Side-chain swaps in a nanobody directed at a bacterial DUF503 protein

The target was a bacterial DUF503 domain-containing protein, or possibly one domain of it. The site combined a stretch of strand with neighbouring helical and loop residues.

Target sequence: MIVGIMTVELYISGATTLKEKRRVLKSIIDRIRSKYNVSISEVDNQDLWQRATLGVAAVSNETSHVSRMLDTVIRTIENNGEADLVDYSIEIL

Starting nanobody (VHH): QVQLVESGGALVQPGGSLRLSCAASGFTFDYSLQRWYRQAPGKEREWVAGMGISGGKTSYEDSVKGRFTISRDDARNTVYLQMNSLKPEDTAVYYCNVRSWGKYWGQGTQVTVSS

The predicted pose of the binder on its target:
């Protein structure tokens, strides 16, 4: 069993309230959940208006499959356009 | 070995412009994030601008949006930060950073904005 985890750091330009941030995050999270078999949620910086940290987890029998899935997820997040991708990291457990 | 070398930091007057360069060796920018960070004395390092995984997609922290432009020259394996309308609060050491599966930092270049 191969488990991959990904941390995603986002910047939400122009957000002035937590409500605006949460709307953007919900849109991103819902899109990822509809397209990919991954677990995704906000895992840090919940109290910041313009920063968000998302956690993503994927499981497979093959490292290459986990890696491709997480790479695809991060590209989908970048192409969304509602938030700016500041950083990401991937770890295979 | 991956190396990032920043250059172009200087003392400039408020309202002035500078272009920072980050020359990379030991890898290409394909499928990576290229970012500029800055650190003022006594402050934590902060993200300023980035170029996305797909190349060409750019992003900026709100305080520099419209004044700073990140760009990339693949032939020279170099990332740039064009800084216009500089303010005293832009004074910092500026760091180039690349994220792929690894994370790589340059040594920094000092920018000082003062009359």
């Amino acid at each position: 069993m191969i488990v991959g985890i990904m941390t995603v750091e986002l910047y939400i330009s122009g957000a002035t309230t937590l409500k605006e941030k949460r709307r953007v995050l919900k849109s991103i999270i819902d899109r990822i959940r509809s397209k990919y078999n991954v677990s995704i949620s906000e895992v840090d910086n919940q109290d910041l208006w313009q920063r968000a940290t998302l956690g993503v987890a994927a499981v497979s029998n093959e490292t290459s499959h986990v890696s491709r899935m997480l790479d695809t997820v991060i590209r989908t997040i970048e192409n969304n356009g509602e938030a700016d991708l500041v950083d990401y990291s991937i770890e295979i457990l | 070995q991956v190396q990032l070398v920043e250059s172009g930091g200087a003392l400039v007057q408020p309202g002035g412009s500078l272009r920072l360069s980050c020359a990379a060796s030991g890898f290409t920018f394909d499928y990576s994030l290229q970012r500029w960070y800055r650190q003022a004395p006594g402050k934590e390092r902060e993200w300023v601008a980035g170029m996305g995984i797909s190349g060409g997609k750019t992003s900026y922290e709100d305080s520099v949006k419209g004044r700073f432009t990140i760009s990339r020259d693949d032939a020279r394996n170099t990332v740039y930060l064009q800084m216009n309308s500089l303010k005293p609060e832009d004074t910092a050491v500026y760091y180039c950073n690349v994220r792929s599966w690894g994370k790589y930092w340059g040594q920094g270049t000092q920018v000082t904005v003062s009359s």

Residues are numbered sequentially along each chain, not by an antibody scheme. Every structure and outcome here was computed, and none was measured in a laboratory.

At the outset, binder Leu33, Arg35, Arg99 and Lys103 gathered around Asp87 on the target strand running from Asp84 to Ile90. CDR2 reached target Glu78 in the helix, while framework residues met target Tyr11 and Ser13. Each candidate was made from, and compared with, the best design so far, called the reference.

1. Swapping binder Leu33 to Ile in CDR1 reduced predicted binding. Leucine had rested against target Leu85, Asp87 and Tyr88, whereas the candidate could not be placed reliably. Isoleucine branches closer to the backbone and may have fitted this surface less well.

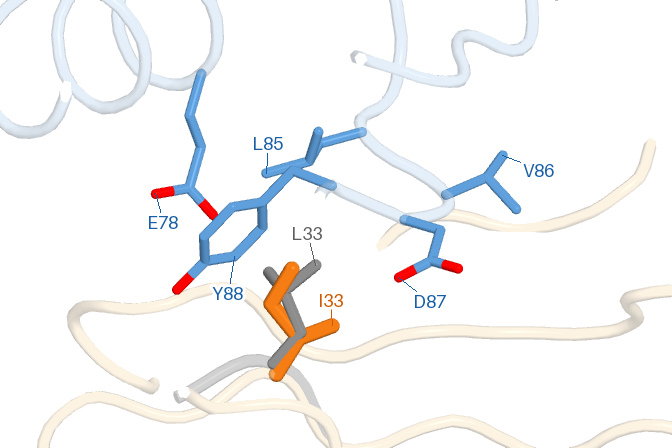
Leu33 to Ile beside target Leu85, Asp87 and Tyr88, with the old side chain in gray, the new one in orange and target residues in blue. In every panel, a dashed line is a polar contact in that particular model; the text follows the consensus of the predictions, so the two can differ.

2. A candidate combining Arg35 to Lys in CDR1 with Gly52 to Asn, Ser54 to Tyr and Gly55 to Asn in CDR2 came out ahead in the prediction and became the reference. Lys35 kept the salt bridge to target Asp87 but lacked arginine's hydrogen bond to the target Val86 backbone. Both asparagines hydrogen-bonded to target Glu78, replacing bonds from binder positions 53 and 54, and binder Ser59 gained a bond to target Asp84. Amide donors suit a carboxylate, although no single swap could be credited.

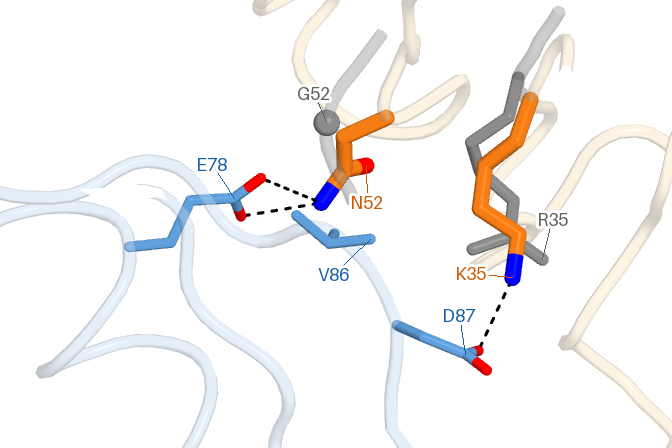
Arg35 to Lys and Gly52 to Asn, with target Glu78, Val86 and Asp87.

3. Together, Lys35 to Phe, Asn52 to Lys and, in CDR3, Arg99 to Lys were predicted to weaken binding greatly. The old residues had engaged target Glu78 and the strand from Asp87 to Ser89, and the candidate had no dependable pose. Phenylalanine cannot form a salt bridge with target Asp87, which may have been part of the cost.

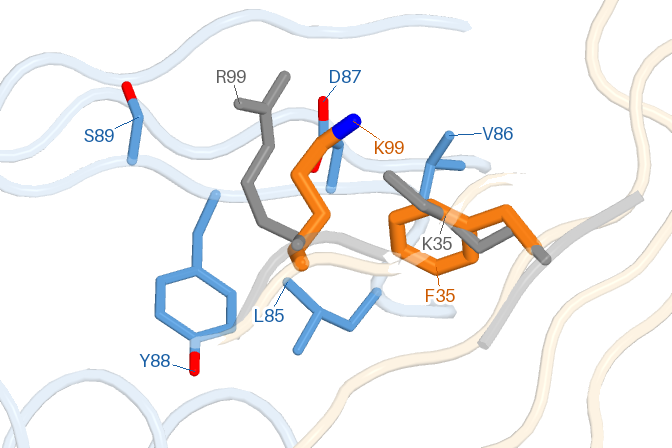
Arg99 to Lys and Lys35 to Phe, laid onto the earlier design's pose beside target Leu85 to Ser89.

4. With Ser100 to Asp in CDR3, predicted affinity increased, and the swap was carried forward. Serine had made no lasting contact, but aspartate lay against target Ser89 and bonded through its own backbone to target Asp87. Since an acid is an unlikely partner for another acid, the benefit may have come from how the loop was positioned.

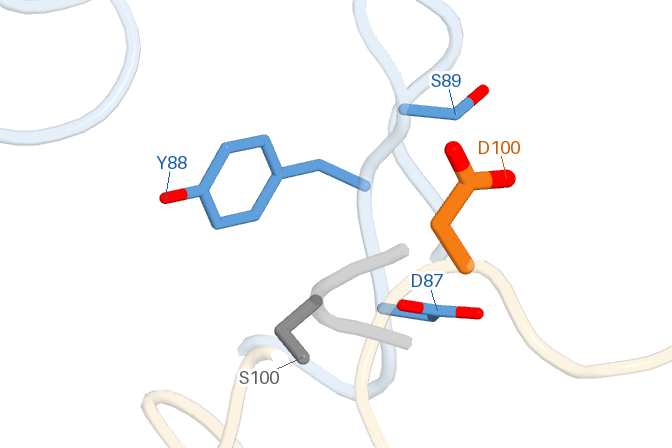
Ser100 to Asp near target Asp87, Tyr88 and Ser89, with the old binder laid onto the new pose.

5. The candidate carrying Asn52 to Arg, Lys57 to Tyr, Arg99 to Tyr and Asp100 to Asn came out far behind in the prediction. The binder shifted, and Arg52 formed salt bridges with target Asp71 and Glu78 while approaching the like charge of target Arg75. Both tyrosines found backbone partners on the target strand, but the former bonds to the backbones of target Glu78 and Tyr88 disappeared, and Asn100 made no steady contact. The new contacts apparently did not repay these losses.

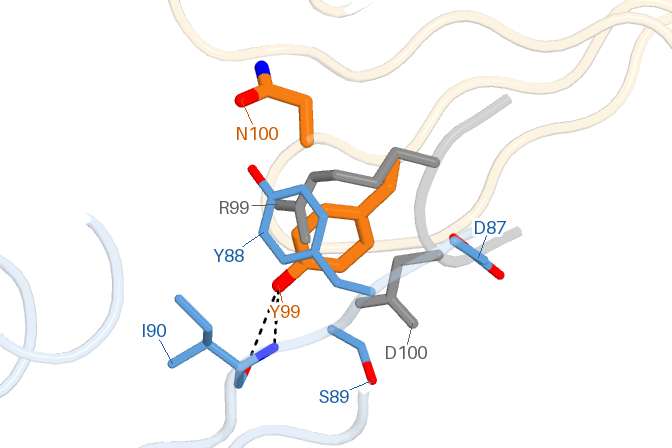
Arg99 to Tyr and Asp100 to Asn, with target Asp87 to Ile90.

6. Predicted binding was reduced by Asp30 to Glu in CDR1. Neither residue held a contact with the target, so the contacts did not explain the result.

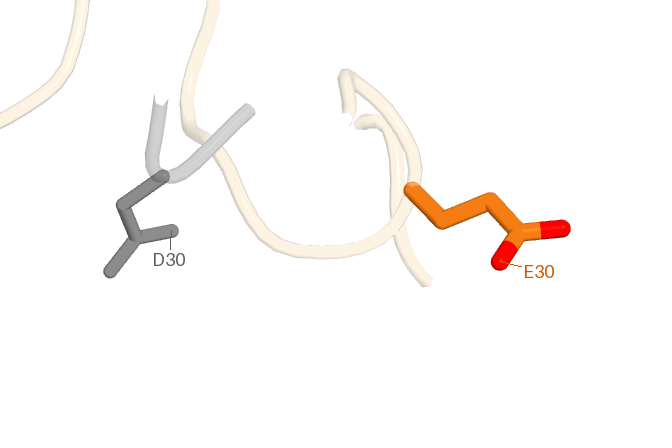
Asp30 to Glu, with the old binder laid onto the new pose and no target residue near enough to draw.

7. When Asp30 to Glu was joined by Tyr31 to Gly, Lys35 to Arg and Tyr54 to Thr, predicted affinity decreased sharply. Arg35 preserved the salt bridge to target Asp87, and the other swapped positions had no stable contact before or after. Elsewhere, binder Leu33 lost target Tyr88, and binder Asp100 lost target Asp87 and Ser89, suggesting an indirect disturbance of the loops.

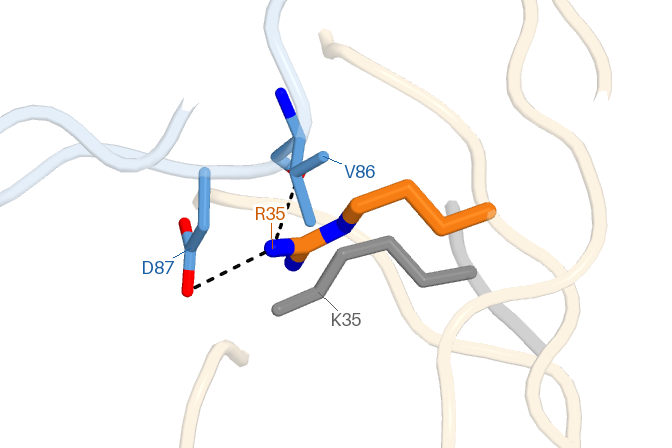
Lys35 to Arg beside target Val86 and Asp87.

8. Reverting Asn52 to Gly was predicted to weaken binding. Glycine only grazed target Glu78, to which asparagine had hydrogen-bonded. Binder Ile53 and Tyr54 gained contacts, but binder Lys57 and Ser59 lost their bonds to target Glu78 and Asp84, and binder Leu33 parted from target Tyr88. The asparagine therefore seemed to help seat CDR2 as a whole.

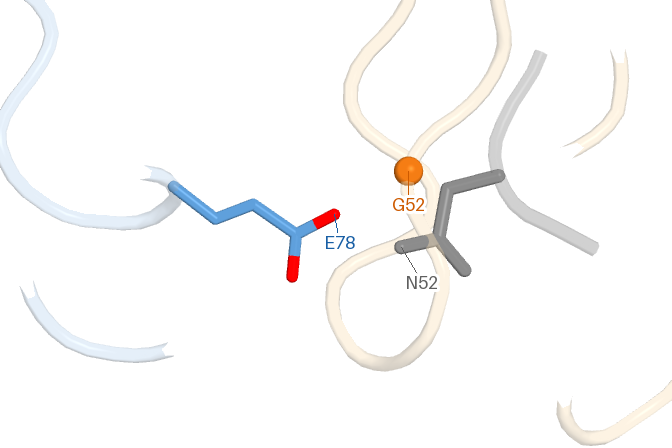
Asn52 to Gly next to target Glu78.

9. Changing Leu33 to Phe greatly reduced predicted binding. Leucine's fit against target Leu85, Asp87 and Tyr88 gave way to an uncertain placement. Taken with the isoleucine result, this suggested that the position required a particular shape as well as hydrophobicity.

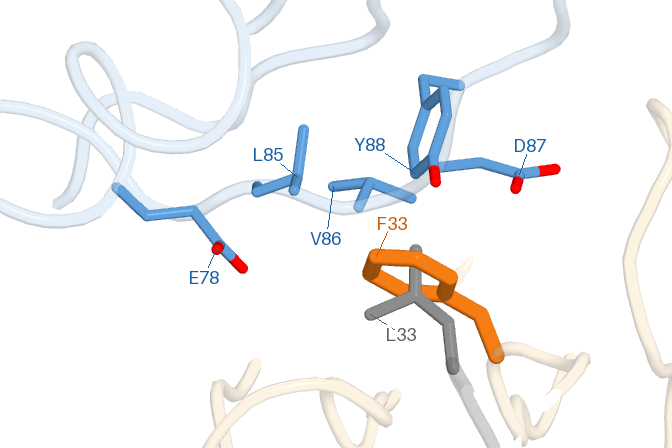
Leu33 to Phe, with target Glu78 and Leu85 to Tyr88.

10. The combination of Tyr31 to Gly, Ser32 to Lys, Lys35 to Arg and Asn52 to Gly came out behind in the prediction. Positions 31 and 32 had little or no contact either way, while Arg35 kept the salt bridge and added a bond to the target Val86 backbone. As in candidate 8, binder positions 52, 57 and 59 lost their hydrogen bonds, making Gly52 a plausible contributor.

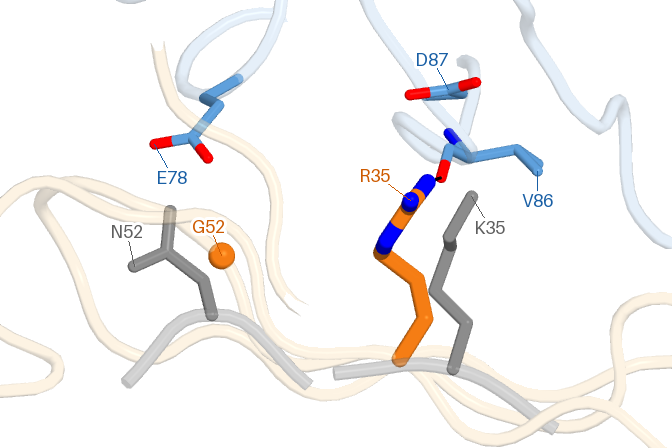
Lys35 to Arg and Asn52 to Gly, with target Glu78, Val86 and Asp87.

11. On its own, Arg99 to Lys decreased predicted affinity. Lysine still lay against target Tyr88 but no longer hydrogen-bonded to its backbone. Because the charge was conserved, arginine's longer reach and broader array of donors probably mattered.

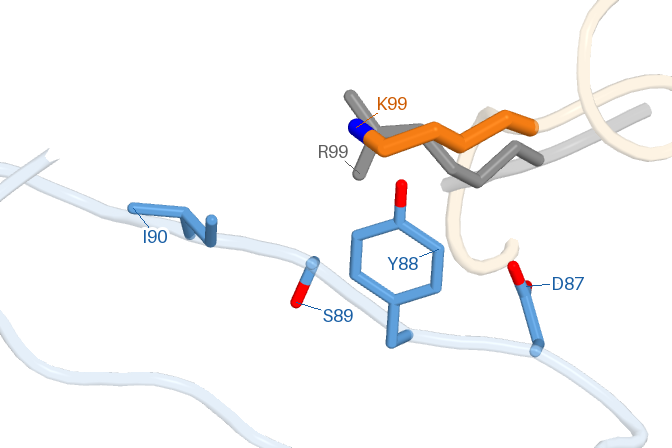
Arg99 to Lys alongside target Asp87 to Ile90.

12. Predicted binding was much reduced after Leu33 to His, Asn55 to His and Asp100 to Glu. Leu33 and Asp100 had both contacted the target strand, and Asn55 had only brushed target Glu78. No trustworthy pose emerged for the candidate. A polar ring at the sensitive position 33 was a reasonable suspect, though its effect was not isolated.

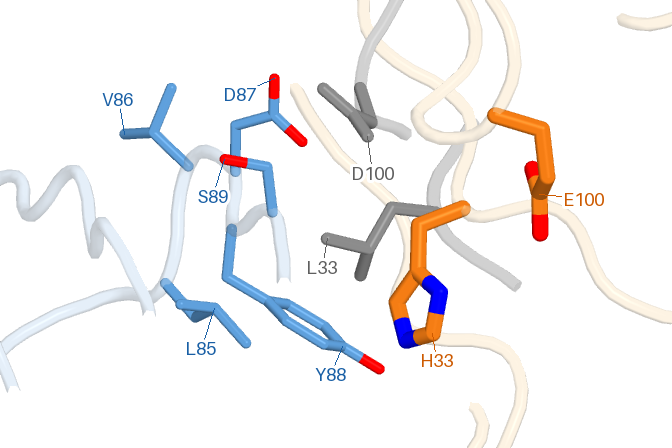
Leu33 to His and Asp100 to Glu, laid onto the earlier design's pose beside target Leu85 to Ser89.

13. The swap of Asp100 to Thr left the candidate behind in the prediction. Threonine gave up the backbone bond to target Asp87 and the packing against target Ser89. Gains elsewhere, including a salt bridge from binder Arg99 to target Asp87, apparently did not compensate. Like serine before it, this small hydroxyl residue failed to engage the strand.

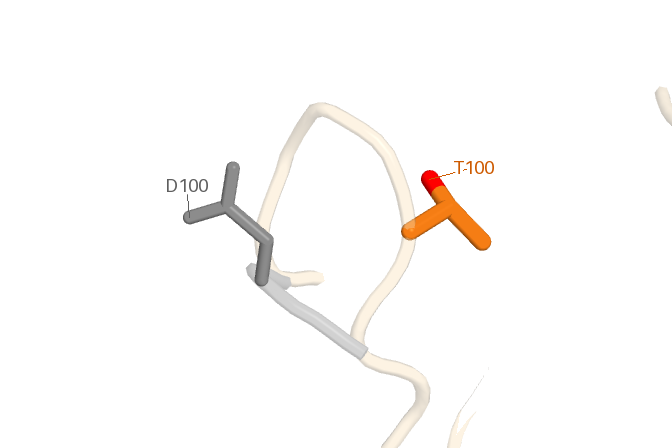
Asp100 to Thr, with the old binder laid onto the new pose and no target residue within drawing range.

14. Introducing Ser32 to Lys in CDR1, Ser59 to Asn in CDR2 and Lys103 to Ala in CDR3 was predicted to strengthen binding greatly, and this candidate became the reference. Lys32 and Ala103 made no persistent contact, and Asn59 stayed against target Asp84 without serine's hydrogen bond. Binder Lys35 gained packing against target Asp87 and a bond to the target Val86 backbone. Binder Asn52 traded its bond to target Glu78 for packing, and binder Lys57 and Asp100 also lost earlier bonds. These mixed changes did not readily explain so large a gain.

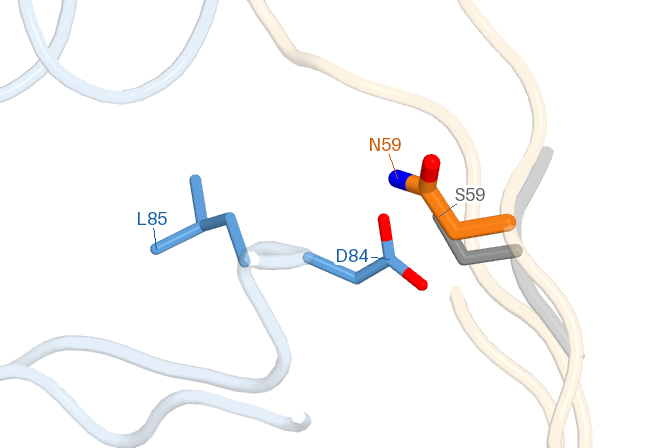
Ser59 to Asn beside target Asp84 and Leu85.

15. With Leu33 to Ile, Asn52 to His, Ile53 to Leu and Asn55 to His, predicted affinity decreased steeply. Ile33 still met the target strand, but in a shifted pose. CDR2 had lain against target Ile74, Arg75, Glu78 and Asn79; now the histidines bonded to target Asp87 and Tyr88, Leu53 had no steady partner, and binder Tyr54 lost packing against the helix. Drawing this loop away from the helix probably contributed.

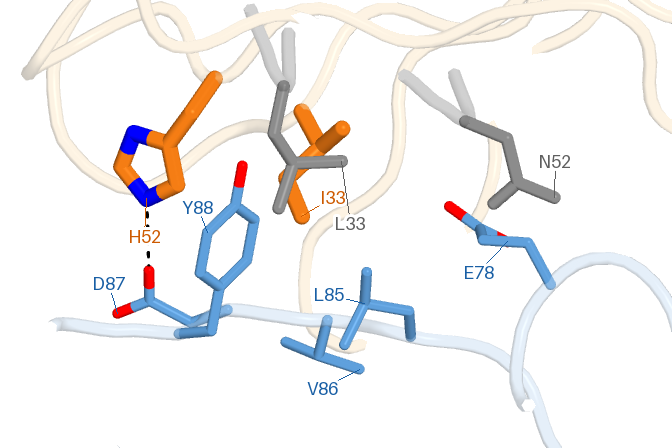
Leu33 to Ile and Asn52 to His, with target Glu78 and Leu85 to Tyr88.

16. Swapping Thr58 to Gln in CDR2 left predicted binding essentially unchanged, and the reference was retained. Neither side chain engaged the target, and the loss of a bond between binder Asn55 and target Asn79 carried no evident cost.

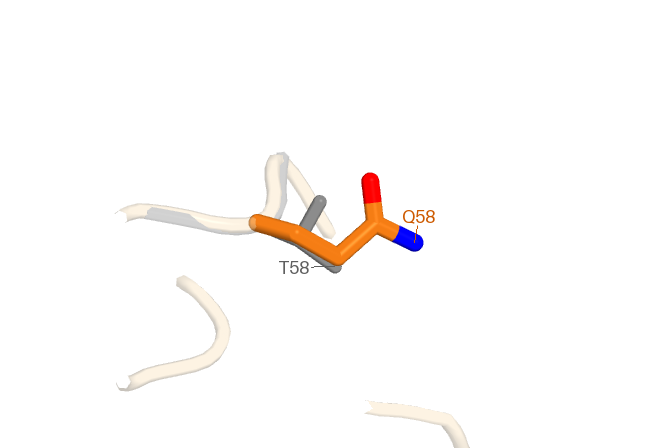
Thr58 to Gln, with no target residue close enough to show.

The best design was candidate 14, which came out far ahead of the starting nanobody in the prediction and had a confidently modelled interface. It carried Ser32 to Lys, Arg35 to Lys, Gly52 to Asn, Ser54 to Tyr, Gly55 to Asn, Ser59 to Asn, Ser100 to Asp and Lys103 to Ala.

Final sequence: QVQLVESGGALVQPGGSLRLSCAASGFTFDYKLQKWYRQAPGKEREWVAGMNIYNGKTNYEDSVKGRFTISRDDARNTVYLQMNSLKPEDTAVYYCNVRDWGAYWGQGTQVTVSS

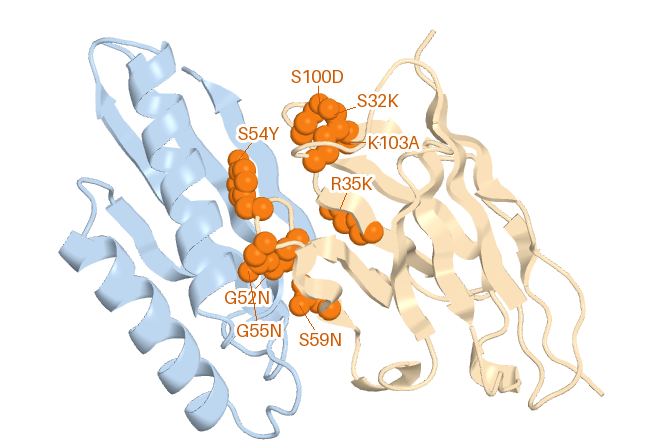
The whole final complex, with the target in pale blue, the binder in pale orange and side chains that differ from the start as orange spheres.

Overall, the predictions favored a binder that held the target strand around Asp87 and Tyr88 while keeping CDR2 on target Glu78. Single swaps gave the firmest preferences in the binder: leucine at 33 for packing, asparagine at 52 beside the helix, arginine at 99 to reach the strand backbone, and aspartate at 100 over serine or threonine. Grouped swaps gave weaker support for a positive side chain at 35 facing target Asp87, for Tyr54 and Asn55 along the helix, and for Lys32, Asn59 and Ala103 as a set.

Other parts of the modelled interface were never varied. Binder Trp47 covered target Tyr11 and Val86, binder Trp101 covered target Ser67, Ile90 and Ile92, and binder Glu61, Asp62 and Lys65 supplied hydrogen bonds around target Tyr11 and Ser13. The predictions favored building on this arrangement while avoiding rings or early branching at binder position 33, glycine at 52, lysine at 99, glutamate at 30, and combinations that won new contacts by displacing the binder.